# Tuning an antibody Fv against a Ruegeria MliC protein

The target is a protein from the bacterium Ruegeria that belongs to the MliC family, known for its lysozyme inhibitors.

Target sequence: MTLVRSIAASLILASLGFAATAQIDILSVTFSCEDNTEIPVSYFNATDGSGAAAMVIDGELIAMRQAESGSGVRYISEGAEGTYTLRSKGWDALISYQASGNTAPEQLLLANCTSR

Starting Fv: VH: DVQLQESGPSLVKPSQTLSLTCSVTGDSIGFDEGSWIRKFPGNRLEYMGYVNMFGKPSYNPSLKSRISITRDTSKNQYYLDLNSVTTEDTATYYCANDSDEYWGQGTLVTVSA VL: DIVLTQSPATLSVTPGNSVSLSCRASQSVTFLLHWYQQKSHESPRLLIKAASIRASGIPSRFSGSGSGTDFTLSINSVETEDFGMYFCQQDDYFPSTFGGGTKLEIK

Predicted starting complex, target first:
């Protein structure tokens, strides 16, 4: 909690000795993809570098955690039936899916998404 | 019409810091990702690192913590600092954004005594 | 780091003919392989993203294929403006890496 000061202590000294509370930056966009498909996405990023995201696919809310990526950012869901991956790089995104419990490769679902 | 333009010194002495600015016009960088890429003599390309849409940088380990990439969204600029340069850092330096679709023209930086 | 090996290093072609350029990765990069063109004294230009998706404004004579470790850029009916360098890039693994390039030149 960012703290405001005692009146007697002067505002110049108000921040002395308080730990900063981590802030979460929130960004929401809607990606436009193939065939007029729209994917709403919200990103939630803490100042310590950790992050999460949520997106809506076919009316289903998909919660995801940030994972390592070659460039841009990658978010990966967990679920009993399979895993969605959102790869976001600036204004653009790729969305892929890999079903649980099989040897099928990760498949692109939406390959040409833009938030512009 | 998005344009990127690199600026900075064209000649840097060994052991100094190379500082470059990438100025972006035609769009805001606030939701974008900015990258720095260099091309050595002999056409070898190296991805130096990037700063993401939240202002968090990621750096190529090959640069051994010599690198800093930052941005100023109010000036619509990205920045590269490369410390302790040697002649092996002589290269053409590019900035890029929008999934590396838009690149600056590149600026040749020579490191020479 | 993921090594991308491009072949051939130089490819000579008469305009109007078709060519294929190869990029092989030292391990699977799934579909996260991009192709760039760079002409003399110009910046790289994105041609193909994610193995097979043409970037905005890229003519249909350019196409990409492949996944995993083996990728191909095809140019159907090469035009004189197509001569220059071609690079592949992977961005599945950090750090992102580039291939050594293929020079496309007039025969």
């Amino acid at each position: 909690m960012t703290l405001v000061r005692s009146i007697a202590a002067s505002l110049i000294l108000a921040s002395l000795g308080f730990a900063a509370t981590a802030q979460i930056d929130i960004l929401s966009v809607t990606f436009s993809c193939e065939d007029n498909t729209e994917i709403p996405v919200s990103y939630f990023n803490a100042t310590d570098g950790s992050g999460a995201a949520a997106m809506v696919i076919d009316g289903e809310l998909i919660a995801m955690r940030q994972a390592e990526s070659g460039s841009g950012v990658r978010y990966i869901s967990e679920g009993a039936e399979g895993t969605y991956t959102l790869r976001s790089k600036g204004w653009d995104a790729l969305i892929s899916y890999q079903a649980s419990g099989n040897t099928a490769p990760e498949q692109l679902l939406l390959a040409n998404c833009t938030s512009r | 019409d998005v344009q990127l333009q690199e600026s900075g010194p064209s000649l840097v002495k060994p052991s100094q810091t190379l500082s470059l600015t990438c100025s972006v016009t035609g769009d805001s960088i606030g939701f974008d990702e900015g990258s720095w890429i260099r091309k050595f003599p002999g056409n070898r390309l190296e991805y130096m690192g990037y700063v993401n849409m939240f202002g968090k940088p990621s750096y190529n380990p090959s640069l051994k913590s010599r690198i800093s990439i930052t941005r100023d969204t109010s000036k619509n600029q990205y920045y590269l600092d490369l410390n302790s340069v040697t002649t092996e850092d002589t290269a053409t330096y590019y900035c890029a954004n929008d999934s590396d679709e838009y690149w600056g023209q590149g600026t040749l930086v020579t490191v020479s005594a | 780091d993921i090594v991308l090996t491009q072949s051939p290093a130089t490819l000579s072609v008469t305009p109007g003919n078709s060519v294929s350029l190869s990029c092989r990765a030292s391990q699977s990069v799934t579909f996260l392989l991009h192709w760039y063109q760079q002409k003399s004294h110009e910046s790289p230009r994105l041609l193909i993203k994610a193995a097979s998706i043409r970037a905005s404004g890229i003519p249909s004579r350019f196409s990409g294929s492949g996944s995993g470790t083996d990728f191909t850029l095809s140019i159907n009916s090469v035009e004189t403006e197509d001569f220059g360098m071609y690079f592949c890039q992977q961005d599945d693994y950090f750090p992102s890496t580039f291939g050594g390039g293929t020079k496309l030149e007039i025969k």

The site spans several strands and loops. It includes a loop from Glu68 to Gly72, a patch formed by Leu27, Tyr43, Asn45 and Val73, and a stretch from Arg87 to Asp92. Arg74 and Arg116 add positive charge.

All structures and changes in binding described here come from computation, with nothing measured. Each variant is compared with the parent, the best design up to that point. Numbering is sequential along each chain. Antibody residues are marked VH or VL, and unmarked residues belong to the target.

## Around Gly72 and the rim of the site

The first substitution is VH E33H, in CDR-H1, where the glutamate hydrogen-bonds to the backbone of Gly72. Predicted binding is improved, and this variant becomes the parent. The histidine lies against Ser71 and Lys89, while VH Asn52 reaches Val73 and VH Met53 reaches Ser88 and Gly90. A compact ring may help the neighbouring CDR-H2 settle onto the target.

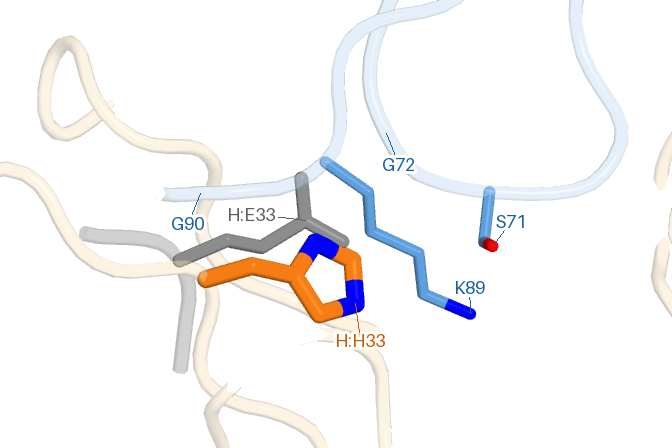
VH E33H is shown near Ser71, Gly72 and Lys89, with the old side chain gray, the new one orange and target residues blue. Throughout, dashed lines are the polar contacts of just the one model drawn; the text goes by what most predictions agree on, which may be fewer bonds.

In CDR-L1, VL T30G removes a side chain that only grazes Glu106. Predicted binding is unchanged, so the parent stays. Glycine makes no lasting contact, which suggests that the threonine contributes little.

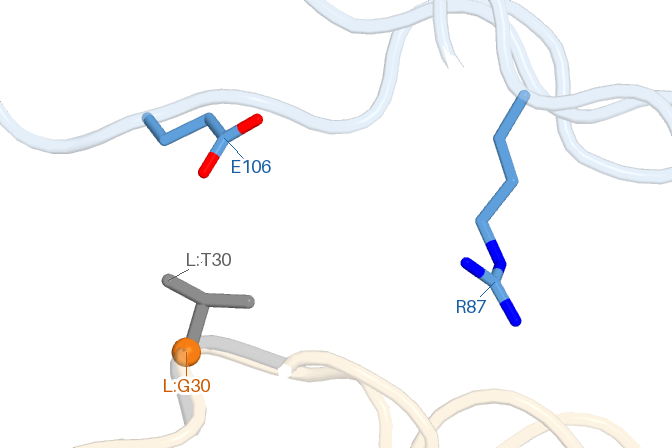
VL T30G is shown with Arg87 and Glu106.

VH F31L replaces a CDR-H1 ring that rests on Leu27, Val29 and Trp91. The prediction puts it level with the parent. Leucine loses Val29 but keeps the other contacts, and VH Asp32 gains a hydrogen bond to Trp91. An aliphatic side chain appears to cover this hydrophobic surface adequately.

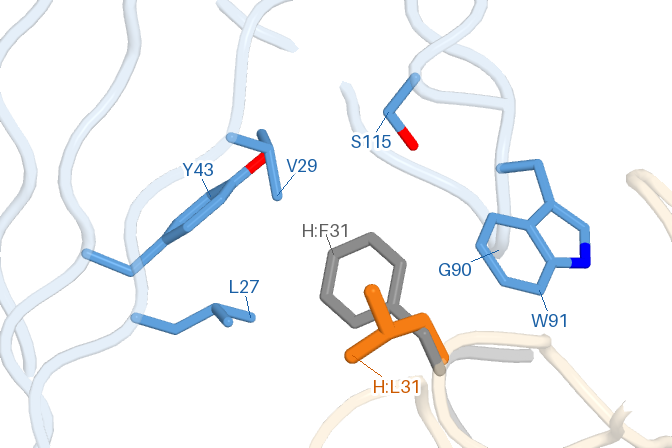
VH F31L is shown with Leu27, Val29 and Trp91.

VL Asp92, in CDR-L3, forms a salt bridge with Arg74 and uses its backbone to hydrogen-bond to Gly70 and Arg74. With VL D92W, the modelled interface deteriorates. Tryptophan leans on Arg87 and Glu106 instead, and the salt bridge between VH Asp98 and Arg116 also disappears. A bulky neutral ring seems a poor exchange for an acid beside arginine.

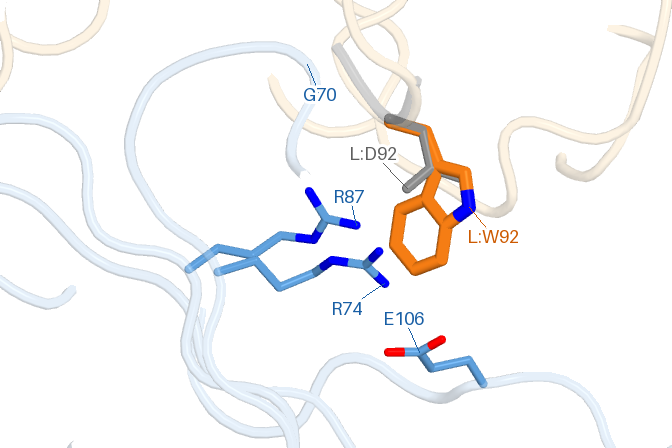
VL D92W is shown with Gly70, Arg74, Arg87 and Glu106.

VH H33Y puts a larger ring where histidine meets Ser71 and Lys89. Predicted binding is sharply reduced, and the histidine is kept. Tyrosine contacts Gly72 and Lys89, but CDR-H2 loses its hold on Val73, Ser88 and Gly90. The space is probably too tight for tyrosine, which then displaces its neighbours.

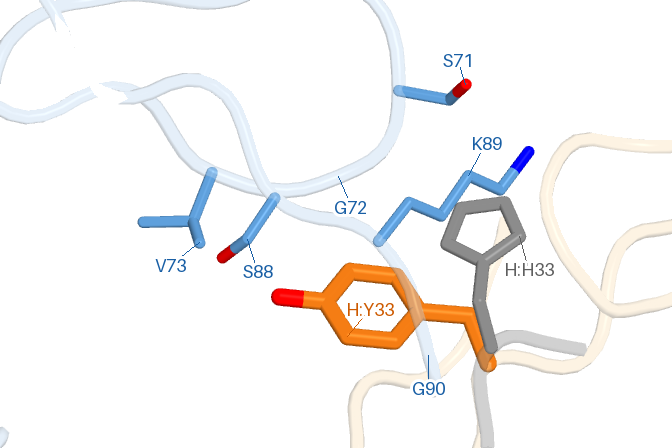
VH H33Y is shown with Ser71, Gly72, Val73 and Lys89.

In CDR-L2, VL I53F enlarges a side chain that touches Ala111. The variant comes out even in the prediction and is set aside. Phenylalanine reaches Leu108 as well as Ala111, but extra hydrophobic contact at this edge apparently counts for little.

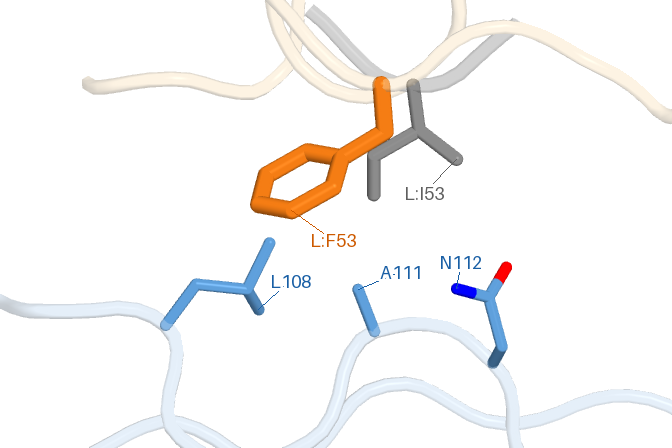
VL I53F is shown with Leu108, Ala111 and Asn112.

## Ser88, Gly90 and the Glu68 loop

VH Met53, in CDR-H2, sits against Tyr43, Ser88 and Gly90. The substitution VH M53Q comes out ahead in the prediction and is carried forward. Glutamine gives up Tyr43, stays against Gly90, and hydrogen-bonds to Ser88 and the Gly90 backbone. It has about the reach of methionine, and its amide likely satisfies polar groups that methionine only covers.

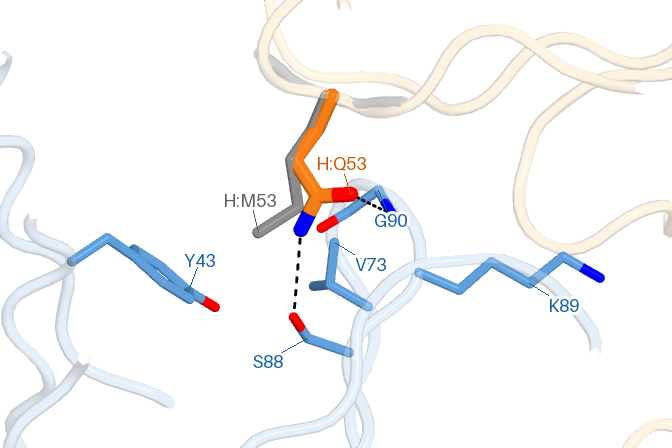
VH M53Q is shown with Tyr43, Ser88 and Gly90.

VL F94S takes away a CDR-L3 ring that lies across Glu68 and Gly70. The modelled interface improves, making this the new parent. Serine touches only Glu68, while VL Asp91 now nestles against Gly70 and Ser71, although it loses a hydrogen bond to the Ser71 backbone. A small polar residue may suit the acidic neighbour and let the two loops approach more closely.

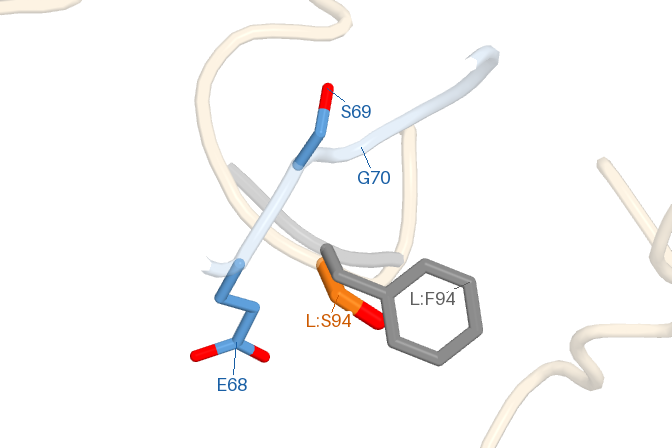
VL F94S is shown with Glu68, Ser69 and Gly70.

VL D92E lengthens the acid that pairs with Arg74 and bonds through its backbone to Gly70. Predicted binding holds steady, and the aspartate remains. Glutamate bridges both Arg74 and Arg87, but it approaches the like-charged Glu106 and loses the Gly70 bond, while VL Asp91 loses its own bridge to Arg87. The gains and losses plausibly cancel.

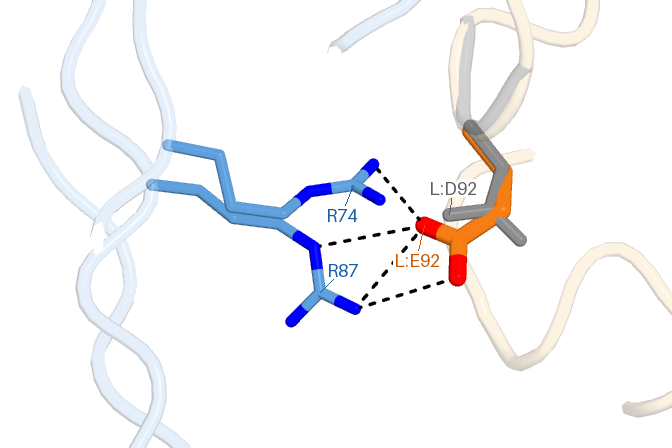
VL D92E is shown with Arg74 and Arg87.

## The light-chain periphery

VL I53V shortens the side chain that meets Ala111. There is no clear change in predicted binding. Valine merely brushes Ala111 and Asn112, and VL Lys49 gains a hydrogen bond to Asn112. Since larger and smaller residues fare alike, this position seems permissive, and isoleucine is retained.

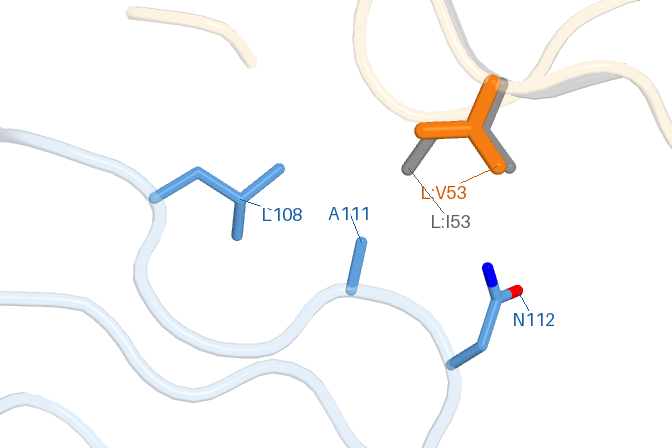
VL I53V is shown with Leu108, Ala111 and Asn112.

VL Tyr93, in CDR-L3, has only glancing contact with Gly70. VL Y93S neither gains nor loses in the prediction and is not adopted. Serine skims Glu68, Ser69 and Gly70, and the backbone of VL Ser94 picks up a hydrogen bond to Glu68. The tyrosine ring appears dispensable.

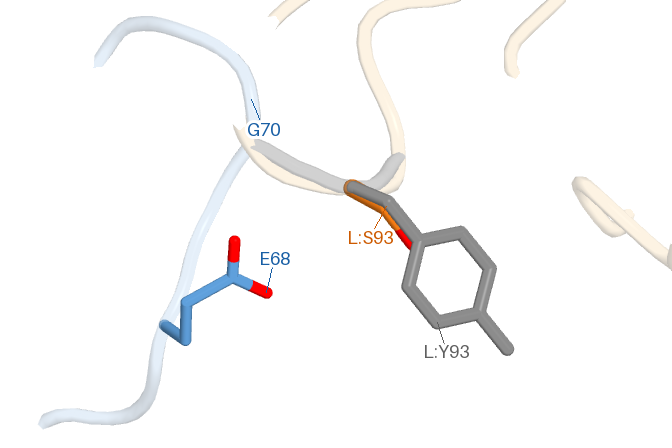
VL Y93S is shown with Glu68 and Gly70.

Further along that loop, VL S96D introduces an acid where serine hardly reaches Gly70. Predicted binding is again unchanged, as is the parent. Aspartate hydrogen-bonds to the side chain and backbone of Ser71, but VH Tyr50, VH Asn52 and VL Asp91 lose close contact with Gly72, Val73 and Gly70, respectively. Those losses, or the cost of stripping water from a charge, may offset the new bonds.

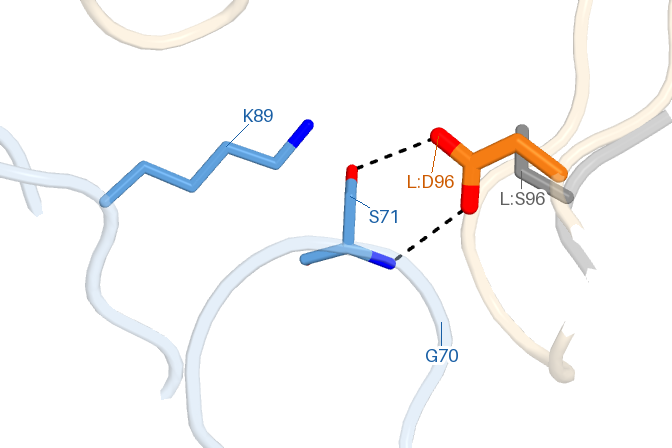
VL S96D is shown with Gly70, Ser71 and Lys89.

## The heavy-chain face and the neighbouring strands

VH Q53M restores methionine where glutamine hydrogen-bonds to Ser88 and the Gly90 backbone. This variant falls behind in the prediction, so glutamine stays. Methionine contacts Tyr43, Val73 and Ser88 but makes neither bond. The comparison points the same way before and after the change at VL 94, supporting a real preference in the model for the amide.

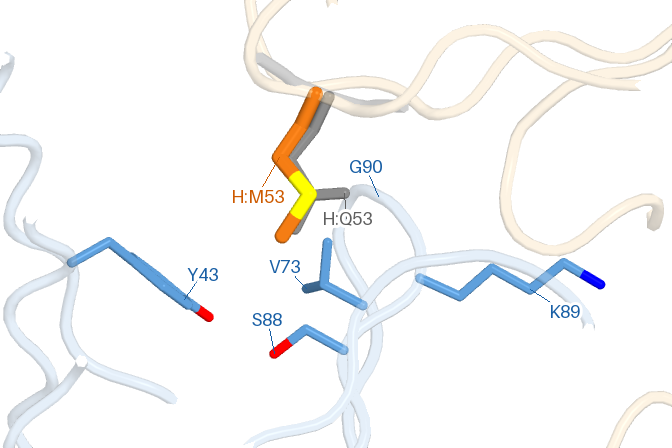
VH Q53M is shown with Tyr43, Val73, Ser88 and Gly90.

Next door, VH F54T replaces a ring that spans Leu27, Tyr43, Asn45 and Val73. The modelled interface deteriorates badly. Threonine makes only faint contact with Asn45, VH Asn52 leaves Val73, and VH Gln53 loses its bond to Gly90. The ring probably both covers this largely hydrophobic patch and holds CDR-H2 in position.

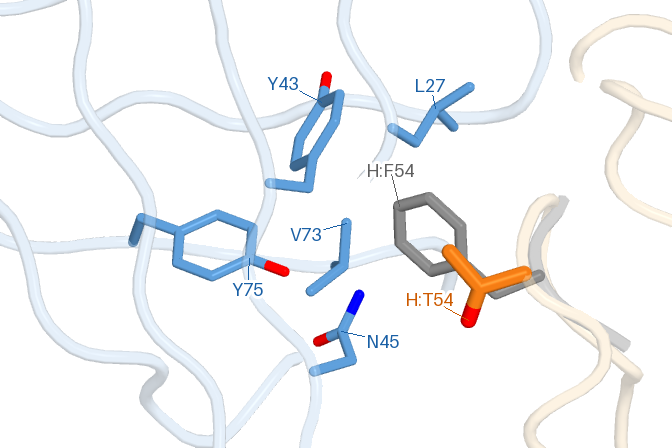
VH F54T is shown with Leu27, Tyr43, Asn45 and Val73.

VL F31Y adds a hydroxyl to the CDR-L1 ring that lies on Ser96, Glu106 and Leu108. The prediction rates it about equal to the parent, which is kept. Tyrosine preserves those contacts, reaches Leu94 and hydrogen-bonds to Ser96. The new bond may simply replace one that the hydroxyl would make with water.

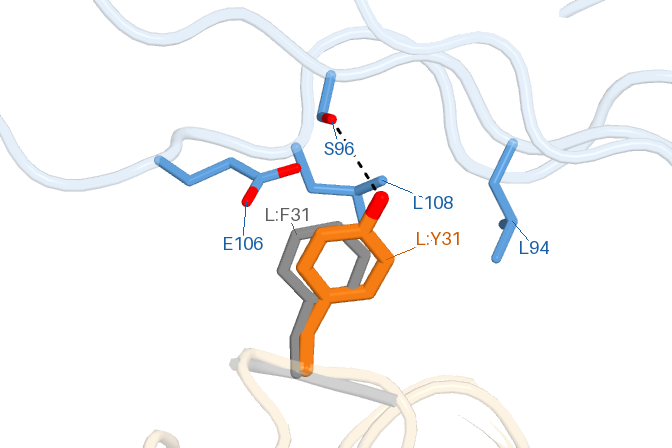
VL F31Y is shown with Leu94, Ser96, Glu106 and Leu108.

VH H33E returns the original glutamate to the place where histidine touches Ser71 and Lys89. Predicted binding is essentially unchanged, and histidine is retained. Glutamate regains its bond to the Gly72 backbone and contacts Lys89, while VH Asn52 loses Val73. The earlier advantage of histidine may therefore depend on the surrounding sequence, and the contacts do not explain why it fades here.

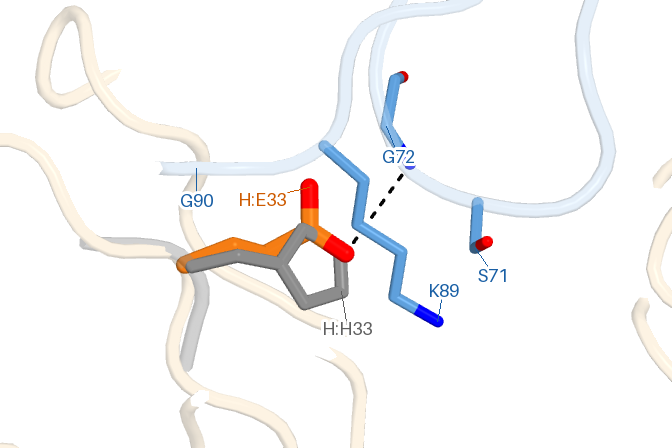
VH H33E is shown with Ser71, Gly72 and Lys89.

VH N52L swaps a CDR-H2 asparagine that touches Val73 for a hydrophobic residue of similar size. It comes out far behind in the prediction. Leucine sits against Gly72 instead, and both VH Gln53 and VH Phe31 lose contact with Gly90. Asparagine often stabilizes turns through its amide, so it may be shaping the loop for its neighbours.

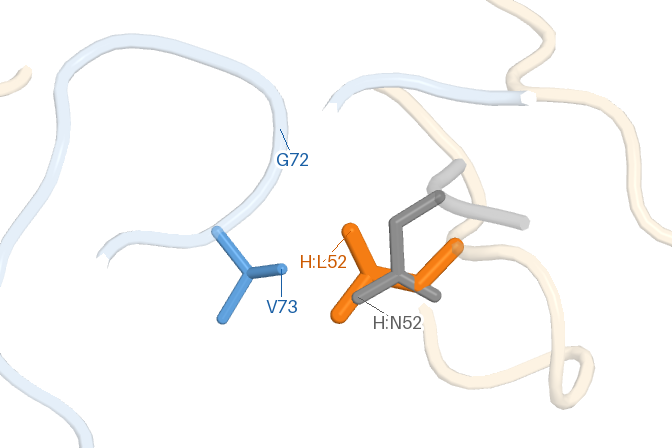
VH N52L is shown with Gly72 and Val73.

VH F54Y adds a hydroxyl to the ring covering Leu27, Tyr43, Asn45 and Val73. Predicted binding is greatly reduced, and the parent stands. Tyrosine keeps Leu27 and Tyr43 but loses Asn45 and Val73, and the bond from VH Gln53 to Gly90 breaks. The patch seems to lack room or a partner for the hydroxyl, so the ring shifts.

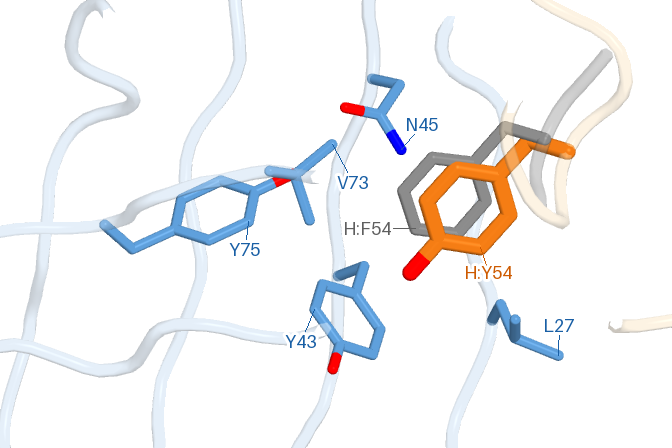
VH F54Y is shown with Leu27, Tyr43, Asn45 and Val73.

## The whole interface

The best design combines VH E33H/M53Q with VL F94S. It comes out far ahead of the starting Fv in the prediction, and its interface is modelled with confidence.

Final Fv: VH: DVQLQESGPSLVKPSQTLSLTCSVTGDSIGFDHGSWIRKFPGNRLEYMGYVNQFGKPSYNPSLKSRISITRDTSKNQYYLDLNSVTTEDTATYYCANDSDEYWGQGTLVTVSA VL: DIVLTQSPATLSVTPGNSVSLSCRASQSVTFLLHWYQQKSHESPRLLIKAASIRASGIPSRFSGSGSGTDFTLSINSVETEDFGMYFCQQDDYSPSTFGGGTKLEIK

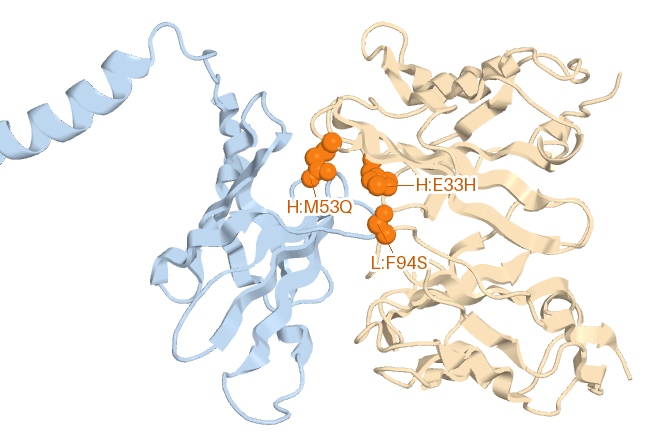
The final complex is shown with the target pale blue, the Fv pale orange and the side chains that differ from the start as orange spheres.

The predictions favor a closely fitted CDR-H2: asparagine at VH 52 beside Val73, glutamine at VH 53 bonding to Ser88 and Gly90, and phenylalanine at VH 54 over the Leu27 and Tyr43 patch. At VH 33 they favor histidine, although glutamate does about as well in the final background. In CDR-L3 they favor an acid at VL 92 facing Arg74 and a small polar residue at VL 94 beside Glu68.

The model also pairs VH Asp27 and VH Asp98 with Arg116, VH Asp100 with Lys89, and VL Asp91 with Arg87 and Lys89, though no variant tests these residues directly. VH 31 and VL 30, 31, 53, 93 and 96 tolerate the substitutions tried, with no predicted gain.

The predictions argue against tyrosine at VH 33, hydrophobic replacements at VH 52 and 53, tryptophan at VL 92, and either shrinking or hydroxylating the ring at VH 54.